Designing a nanobody against a bacterial ArsC family reductase

The target is a bacterial reductase of the ArsC family, or possibly one domain of it, with this sequence: MKLYGIPNCNTVKKARDWLTQHDIAVEFHDFKKHGLSNELAQHWLGQADWEALINRKGLTWRGLPDEVKQAVIDNASALPLMLEKTSVIKRPLLEKNGKLLHIGFDEAVYTELFKH

The binder is a nanobody that starts as: QVQLVESGGGLVQPGGSLRLSCAASGRTFSYYAMNWVRQPPGKGLEWVSGIDADGDVKVYADSVEGRFTIIRDNDKKMVYLQMTSLKTEDTAVYYCAKDDDSGFGLNGDFDSEGQGTQVTVSS

Folding the sequences together gives this model.
Amino acid sequence: MKLYGIPNCNTVKKARDWLTQHDIAVEFHDFKKHGLSNELAQHWLGQADWEALINRKGLTWRGLPDEVKQAVIDNASALPLMLEKTSVIKRPLLEKNGKLLHIGFDEAVYTELFKH
Amino acid sequence: QVQLVESGGGLVQPGGSLRLSCAASGRTFSYYAMNWVRQPPGKGLEWVSGIDADGDVKVYADSVEGRFTIIRDNDKKMVYLQMTSLKTEDTAVYYCAKDDDSGFGLNGDFDSEGQGTQVTVSS
């Protein structure tokens, strides 16, 4: 079980606190410390479209030049941005055995994922 | 936890300049985007400007764009707001706030725990 994100991000903290409270062990991957490999980014884009992975409401996206934002129109064009500006990636990402289980944190979704 | 202390406010004339400072404590300052918000007299909090964790991306409210510049120094754990061409409507208490870059202010949640710094623009 892996959880990807940035420490002390509010949504990441909520997810980690929930997992700890429910005695679920997870390996945390810190984007600021480890970066993001091309292989991992492509792996996620094979499982979810770029619109699900890129946070267009956050400060990093909103502050990009208009021509950069307009150029991101599919998974292929999103990939370089995800690698250059990992802060645009929605977080946390919950992964088990290479499968992307959820993007972000939703208590009801986590409860259903770990039920039984 | 990041603790934030604002300073650099004061009384200035219209057209004047000020530089606000925000001193942060804590080991994770460079992980957060940072924002300036302000509270004009008798009004609620109003977003002013933001800067991403690396300092590469800067955003401004329409009312201050072209007049204010946000700057950060991650080594010194500081955020600055350079204000120029100040107007009477810029009068407010200014706060800095951390932002996890997920959608600052969308839920009305501002994490401004400092005392703020008063800026008064008056003839």

The site combines target loops, including I6 to C9, N55, K57, K85 and R91, with helical residues such as N10, K32, L59 and T60 and the strand residue D30. Numbering is sequential along each chain and follows no antibody scheme. All structures and binding effects described here are computed, not measured. Each mutant is built on the running best and compared with it.

1. What does A to F at position 53 do, given that the binder's alanine only grazes target K32? The predicted effect is positive, and this mutant becomes the running best. F53 lies against target I6, N8 and C9, and the pose shifts, taking binder Y31 from target I6, P7 and D30 over to N10 and K13. The ring plausibly covers loop surface that alanine cannot reach.

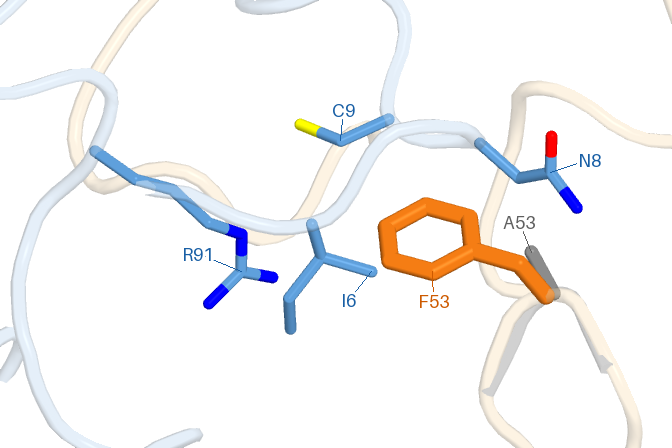
A to F at position 53, with the old binder laid onto the new pose, the old side chain gray, the new one orange, and target I6, N8, C9 and R91 blue. Dashes in these pictures mark polar contacts in a single prediction; the description keeps to bonds found in a majority of the models.

2. Binder D101 forms a salt bridge with target R91 and hydrogen bonds with N55, L59 and R91. How does D to W at position 101 fare? It ranks far worse, and the binder can no longer be placed reliably on the target. A bulky, neutral ring probably cannot stand in for a small acid within this polar network.

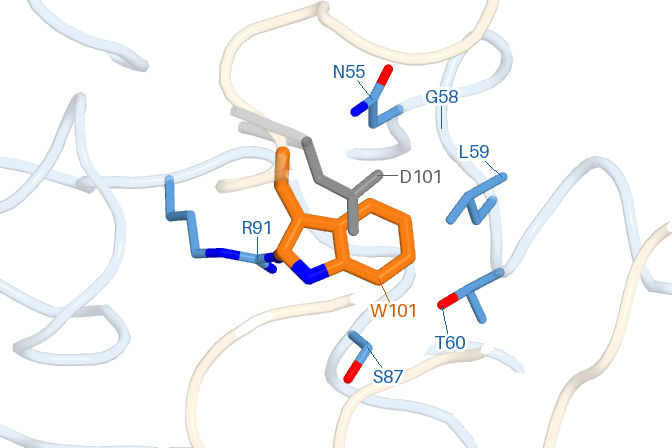
D to W at position 101, with target N55, L59, T60 and R91.

3. Binder Y31 rests on target N8, N10 and K13, with a backbone hydrogen bond to N10, while binder G103 brushes target N55 and K90. What follows from Y to D at position 31 with G to L at position 103? The mutant is predicted to bind far more weakly, and its placement is uncertain. Lost aromatic contact or crowding at the former glycine could each be responsible.

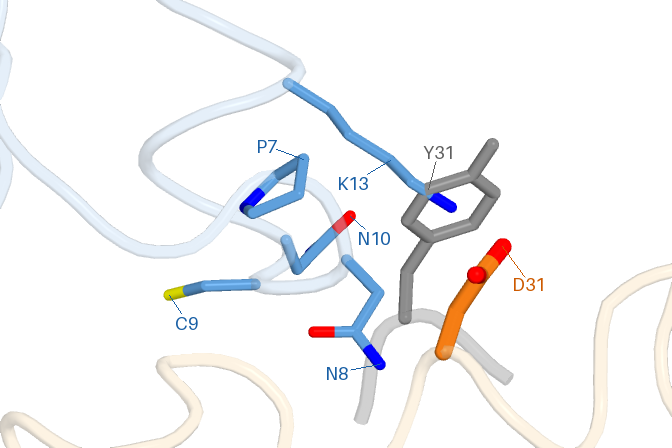
Y to D at position 31, with target N8, N10 and K13.

4. What about F to A at position 53 with D to N at position 101, removing the ring beside target I6, N8 and C9 and the charge paired with target R91? The pair ranks far lower, with no dependable binding geometry. Since the starting design docks with A53 and differs only at position 101, suspicion falls on the loss of the acid.

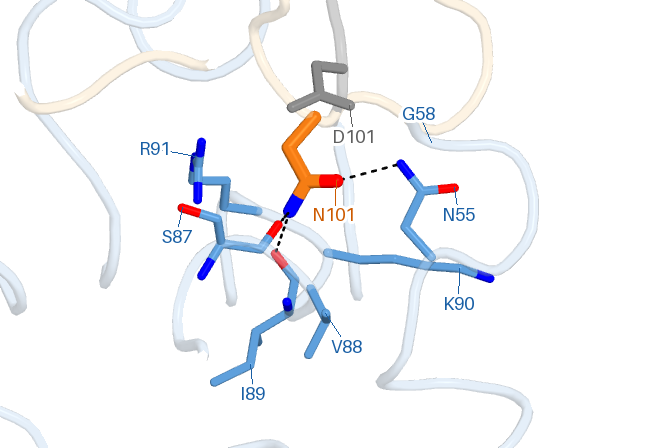
D to N at position 101, with target N55, K90 and R91.

5. Binder I51 makes only faint contact with target L59. Does I to L at position 51 matter? The predicted effect is strongly negative, and no clear pose emerges. The contacts do not explain this, though the altered branching might disturb the nanobody's own packing.

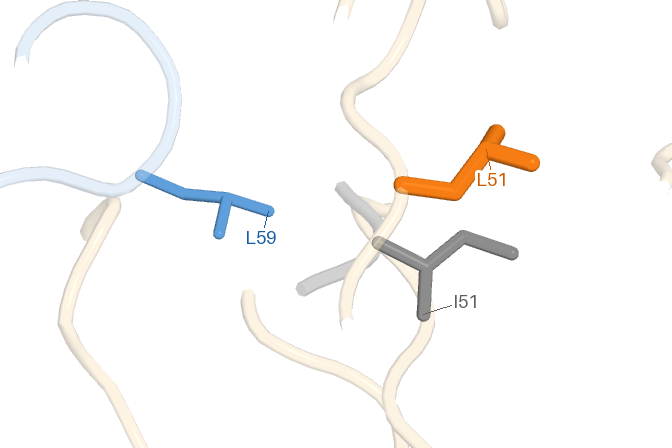
I to L at position 51, with target L59.

6. Binder S30 makes only faint contact with target N8. Does S to N at position 30 matter? The mutant ranks higher, so N30 joins F53 in the running best. Asparagine offers more hydrogen-bonding groups, but it too only skims N8, leaving the gain unexplained by contacts.

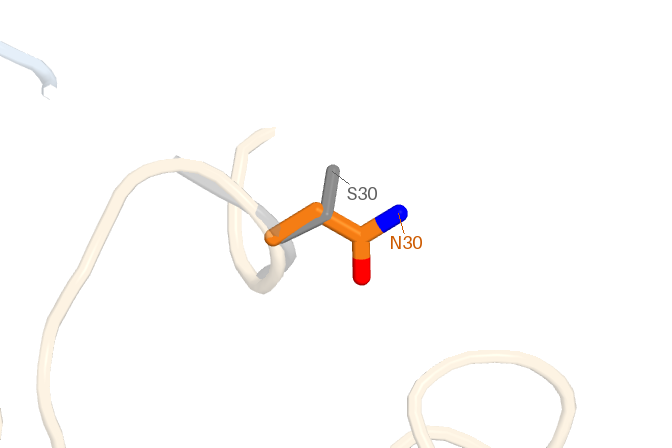
S to N at position 30, with no target residue near enough to draw.

7. Binder T28 now has no lasting target contact, and F53 lies against target N8 and C9. What comes of T to R at position 28 with F to A at position 53? This mutant is predicted to bind more tightly and becomes the running best, keeping N30. R28 leans on target P7, and A53 grazes target K32. As the pose shifts, binder Y31 leaves target N10 and K13, meets P7, and hydrogen bonds with N8 and D30. This arrangement may outweigh the lost ring, but neither replacement can take sole credit.

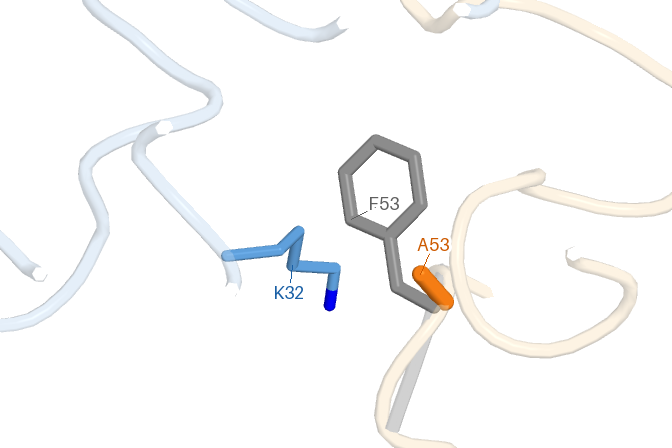
F to A at position 53, with target K32 and the old binder laid onto the new pose.

8. In this pose, binder D101 hydrogen bonds with target N55, L59, T60 and R91, and binder G103 brushes target K57 and G58. How does D to Y at position 101 with G to W at position 103 compare? It ranks far worse and cannot be docked with confidence. The two large rings may disrupt the network around position 101, although their effects cannot be separated.

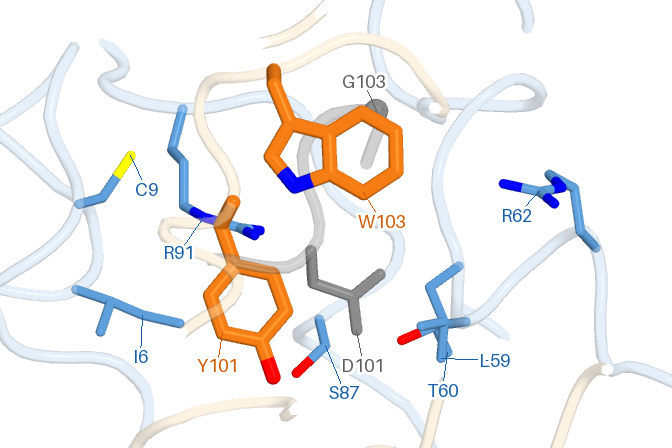
D to Y at position 101 and G to W at position 103, with target L59, T60, R62 and R91.

9. What does G to Y at position 103 do by itself, where the glycine lightly meets target K57 and G58? The predicted effect is negative. Y103 settles against K57, binder F104 gains contacts with K57 and G58, and binder A33 reaches target L59. The added contacts do not account for the decline; perhaps the binder's loop benefits from glycine's backbone freedom.

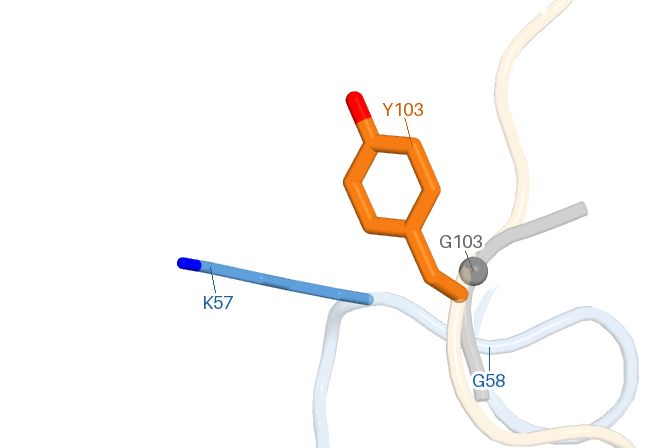
G to Y at position 103, with target K57 and G58.

10. Binder Y31 contacts target P7, N8, D30 and K32, hydrogen bonding with N8 and D30, while G103 skims target K57 and G58. What happens with Y to F at position 31 and G to L at position 103? Predicted binding is far weaker, with no settled pose. Phenylalanine lacks the hydroxyl that probably bonds to D30, but leucine, also present in mutant 3, could equally be the cause.

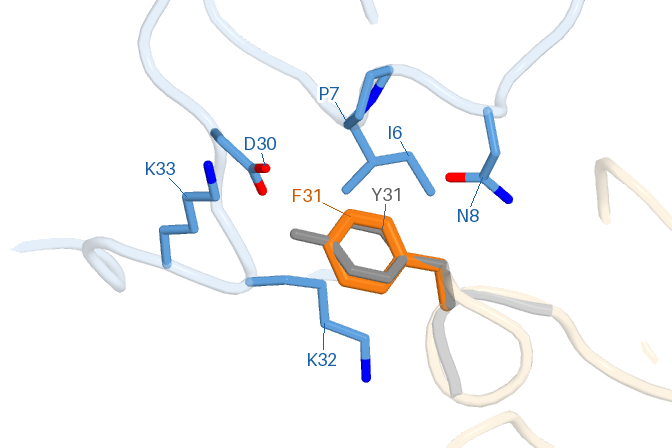
Y to F at position 31, laid onto the earlier pose, with target P7, N8, D30 and K32.

11. How about Y to L at position 32, where the ring rests on target N8, with D to S at position 101, where the aspartate bonds to target N55, L59, T60 and R91? The mutant ranks far lower, and its pose is unresolved. Serine may be too short and uncharged to sustain the network, and losing the ring may add to the cost.

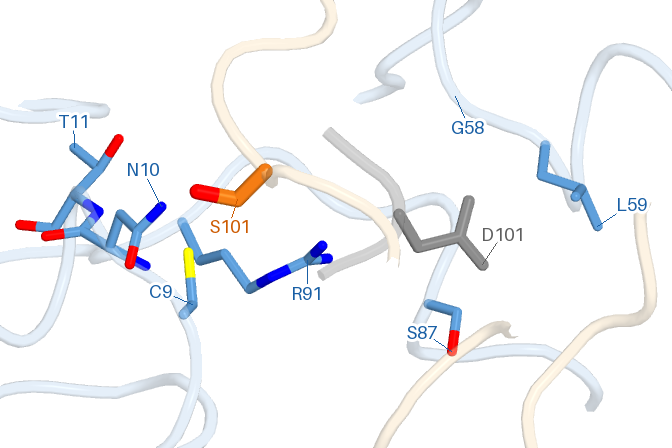
D to S at position 101, laid onto the earlier pose, with target G58, L59 and R91.

12. Binder V59 sits against target L59, a nonpolar pairing. What is the effect of V to F at position 59? It is predicted to be strongly negative, and no reliable complex results. The ring is also nonpolar, so its size and shape are the likelier problem.

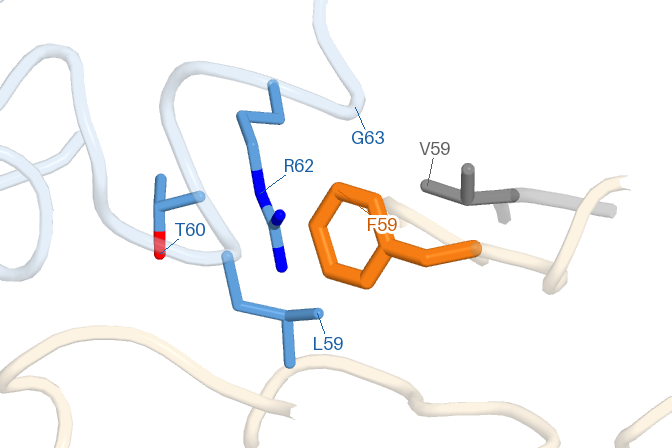
V to F at position 59, with target L59, T60, R62 and G63.

13. Binder R28 leans on target P7, and binder D99 just reaches target L59. Where does R to K at position 28 with D to N at position 99 rank? Far lower, with the binder's placement in doubt. Lysine lacks arginine's flat guanidinium group and asparagine lacks aspartate's charge, and either difference might matter.

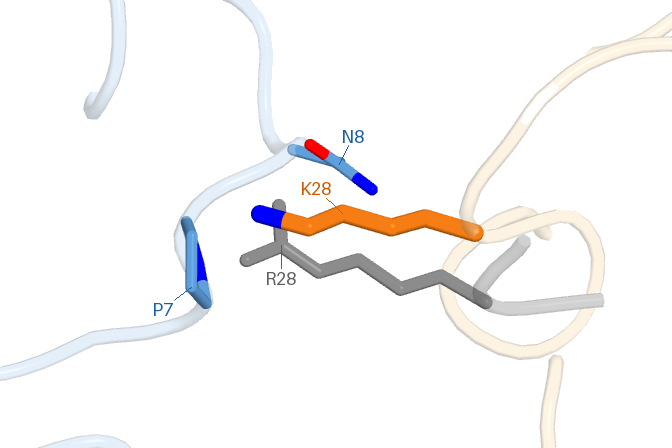
R to K at position 28, with target P7 and N8.

14. Binder V57 contacts target T60 and G63, while binder L106 has no steady partner. What do V to I at position 57 and L to P at position 106 bring? The mutant is predicted to bind more weakly. I57 keeps the same partners and P106 gains target R62, so the contacts give no clear reason. Proline may constrain the loop, or isoleucine may fit less well.

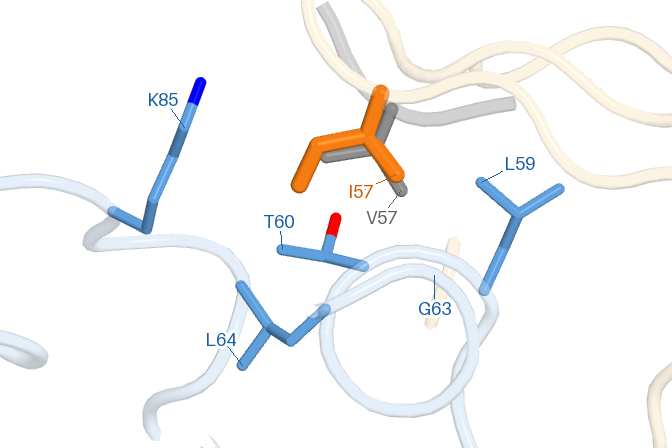
V to I at position 57, with target T60, G63 and L64.

15. Binder K58 grazes target G63, and binder D100 lies against target C9 while hydrogen bonding with N10 and R91. How does K to Y at position 58 with D to H at position 100 fare? It ranks far worse, without a trustworthy pose. Histidine may fail to reproduce aspartate's bond to the N10 backbone, though the tyrosine could also contribute.

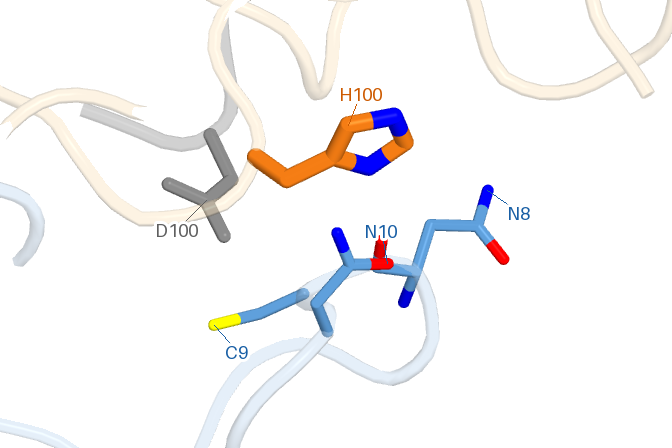
D to H at position 100, with target N8, C9 and N10.

16. What does Y to M at position 32 do, where the binder's ring rests on target N8? The predicted effect is strongly negative, and docking becomes uncertain. This single replacement suggests that a flexible chain cannot substitute for tyrosine's flat ring, which also fits the leucine in mutant 11.

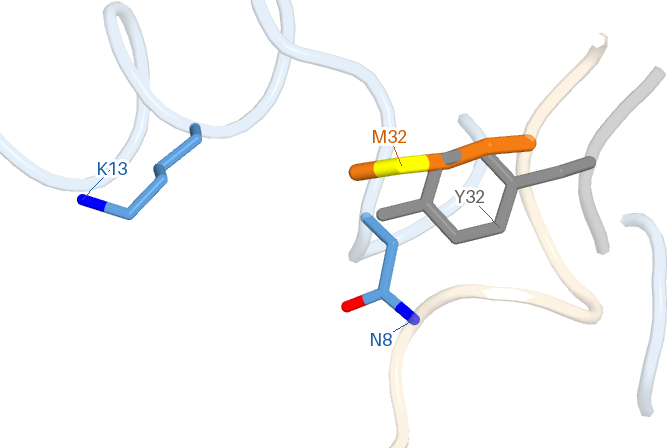
Y to M at position 32, with target N8 and K13.

17. Binder A53 lightly touches target K32. What follows from A to Q at position 53? The mutant ranks far lower, even though Q53 hydrogen bonds with target S87 and binder L106 reaches target R62. Size alone is an unlikely reason, since phenylalanine helps in mutant 1. Stripping water from the polar amide may cost more than the new bond repays.

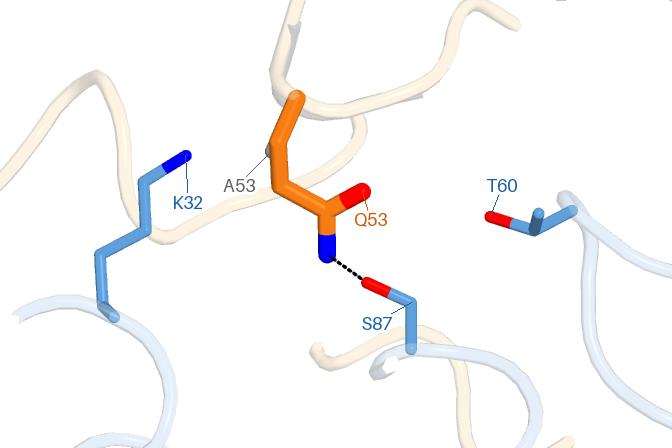
A to Q at position 53, with target K32, T60 and S87.

18. Binder D99 lightly touches target L59. How does D to M at position 99 compare? It is predicted to bind far more weakly, with no well-defined pose. So slight a contact does not explain the result. The aspartate may help shape its own loop, which would also fit mutant 13.

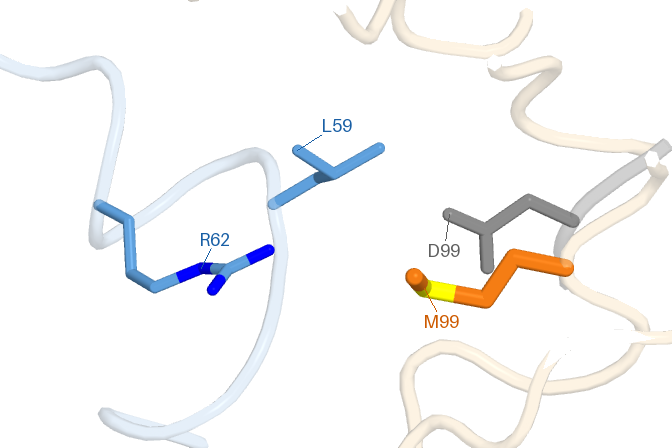
D to M at position 99, with target L59 and R62.

The overall best is mutant 7, which ranks far better than the start and has a confidently predicted interface. Its net replacements are T to R at position 28 and S to N at position 30, giving: QVQLVESGGGLVQPGGSLRLSCAASGRRFNYYAMNWVRQPPGKGLEWVSGIDADGDVKVYADSVEGRFTIIRDNDKKMVYLQMTSLKTEDTAVYYCAKDDDSGFGLNGDFDSEGQGTQVTVSS

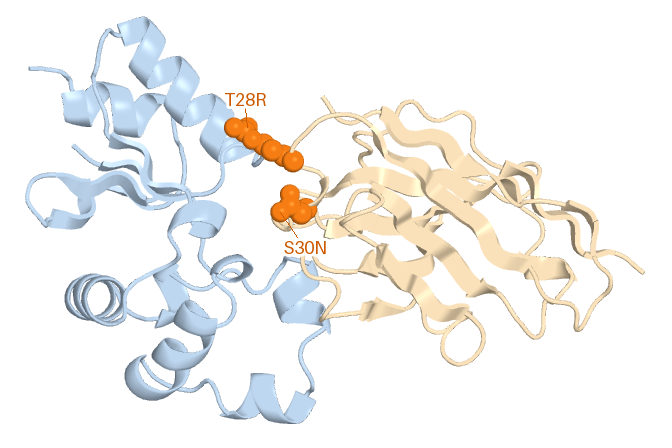
The whole final complex, with the target pale blue, the binder pale orange, and side chains that differ from the start as orange spheres.

On this positively charged site, the predictions favor a binder with small acidic side chains. In the best design, binder D100 and D101 hydrogen bond with target N10, N55, L59, T60 and R91, often through backbone atoms. Binder D52, D54 and D56 form salt bridges with target K85, and D54 also with K32, though no mutant tests these three.

Beside the target's P7 and N8, the favored binder combines arginine at position 28, asparagine at 30, whose backbone bonds to target K32, and tyrosines at 31 and 32. Position 53 suits a nonpolar side chain, with alanine in the best combination. Compact valines at 57 and 59 cover target L59, T60 and G63.

The predictions argue against replacing binder D101, enlarging V59 or G103, removing the ring at position 32, or placing glutamine at 53. They also favor keeping binder I51 and D99, although both hardly reach the target.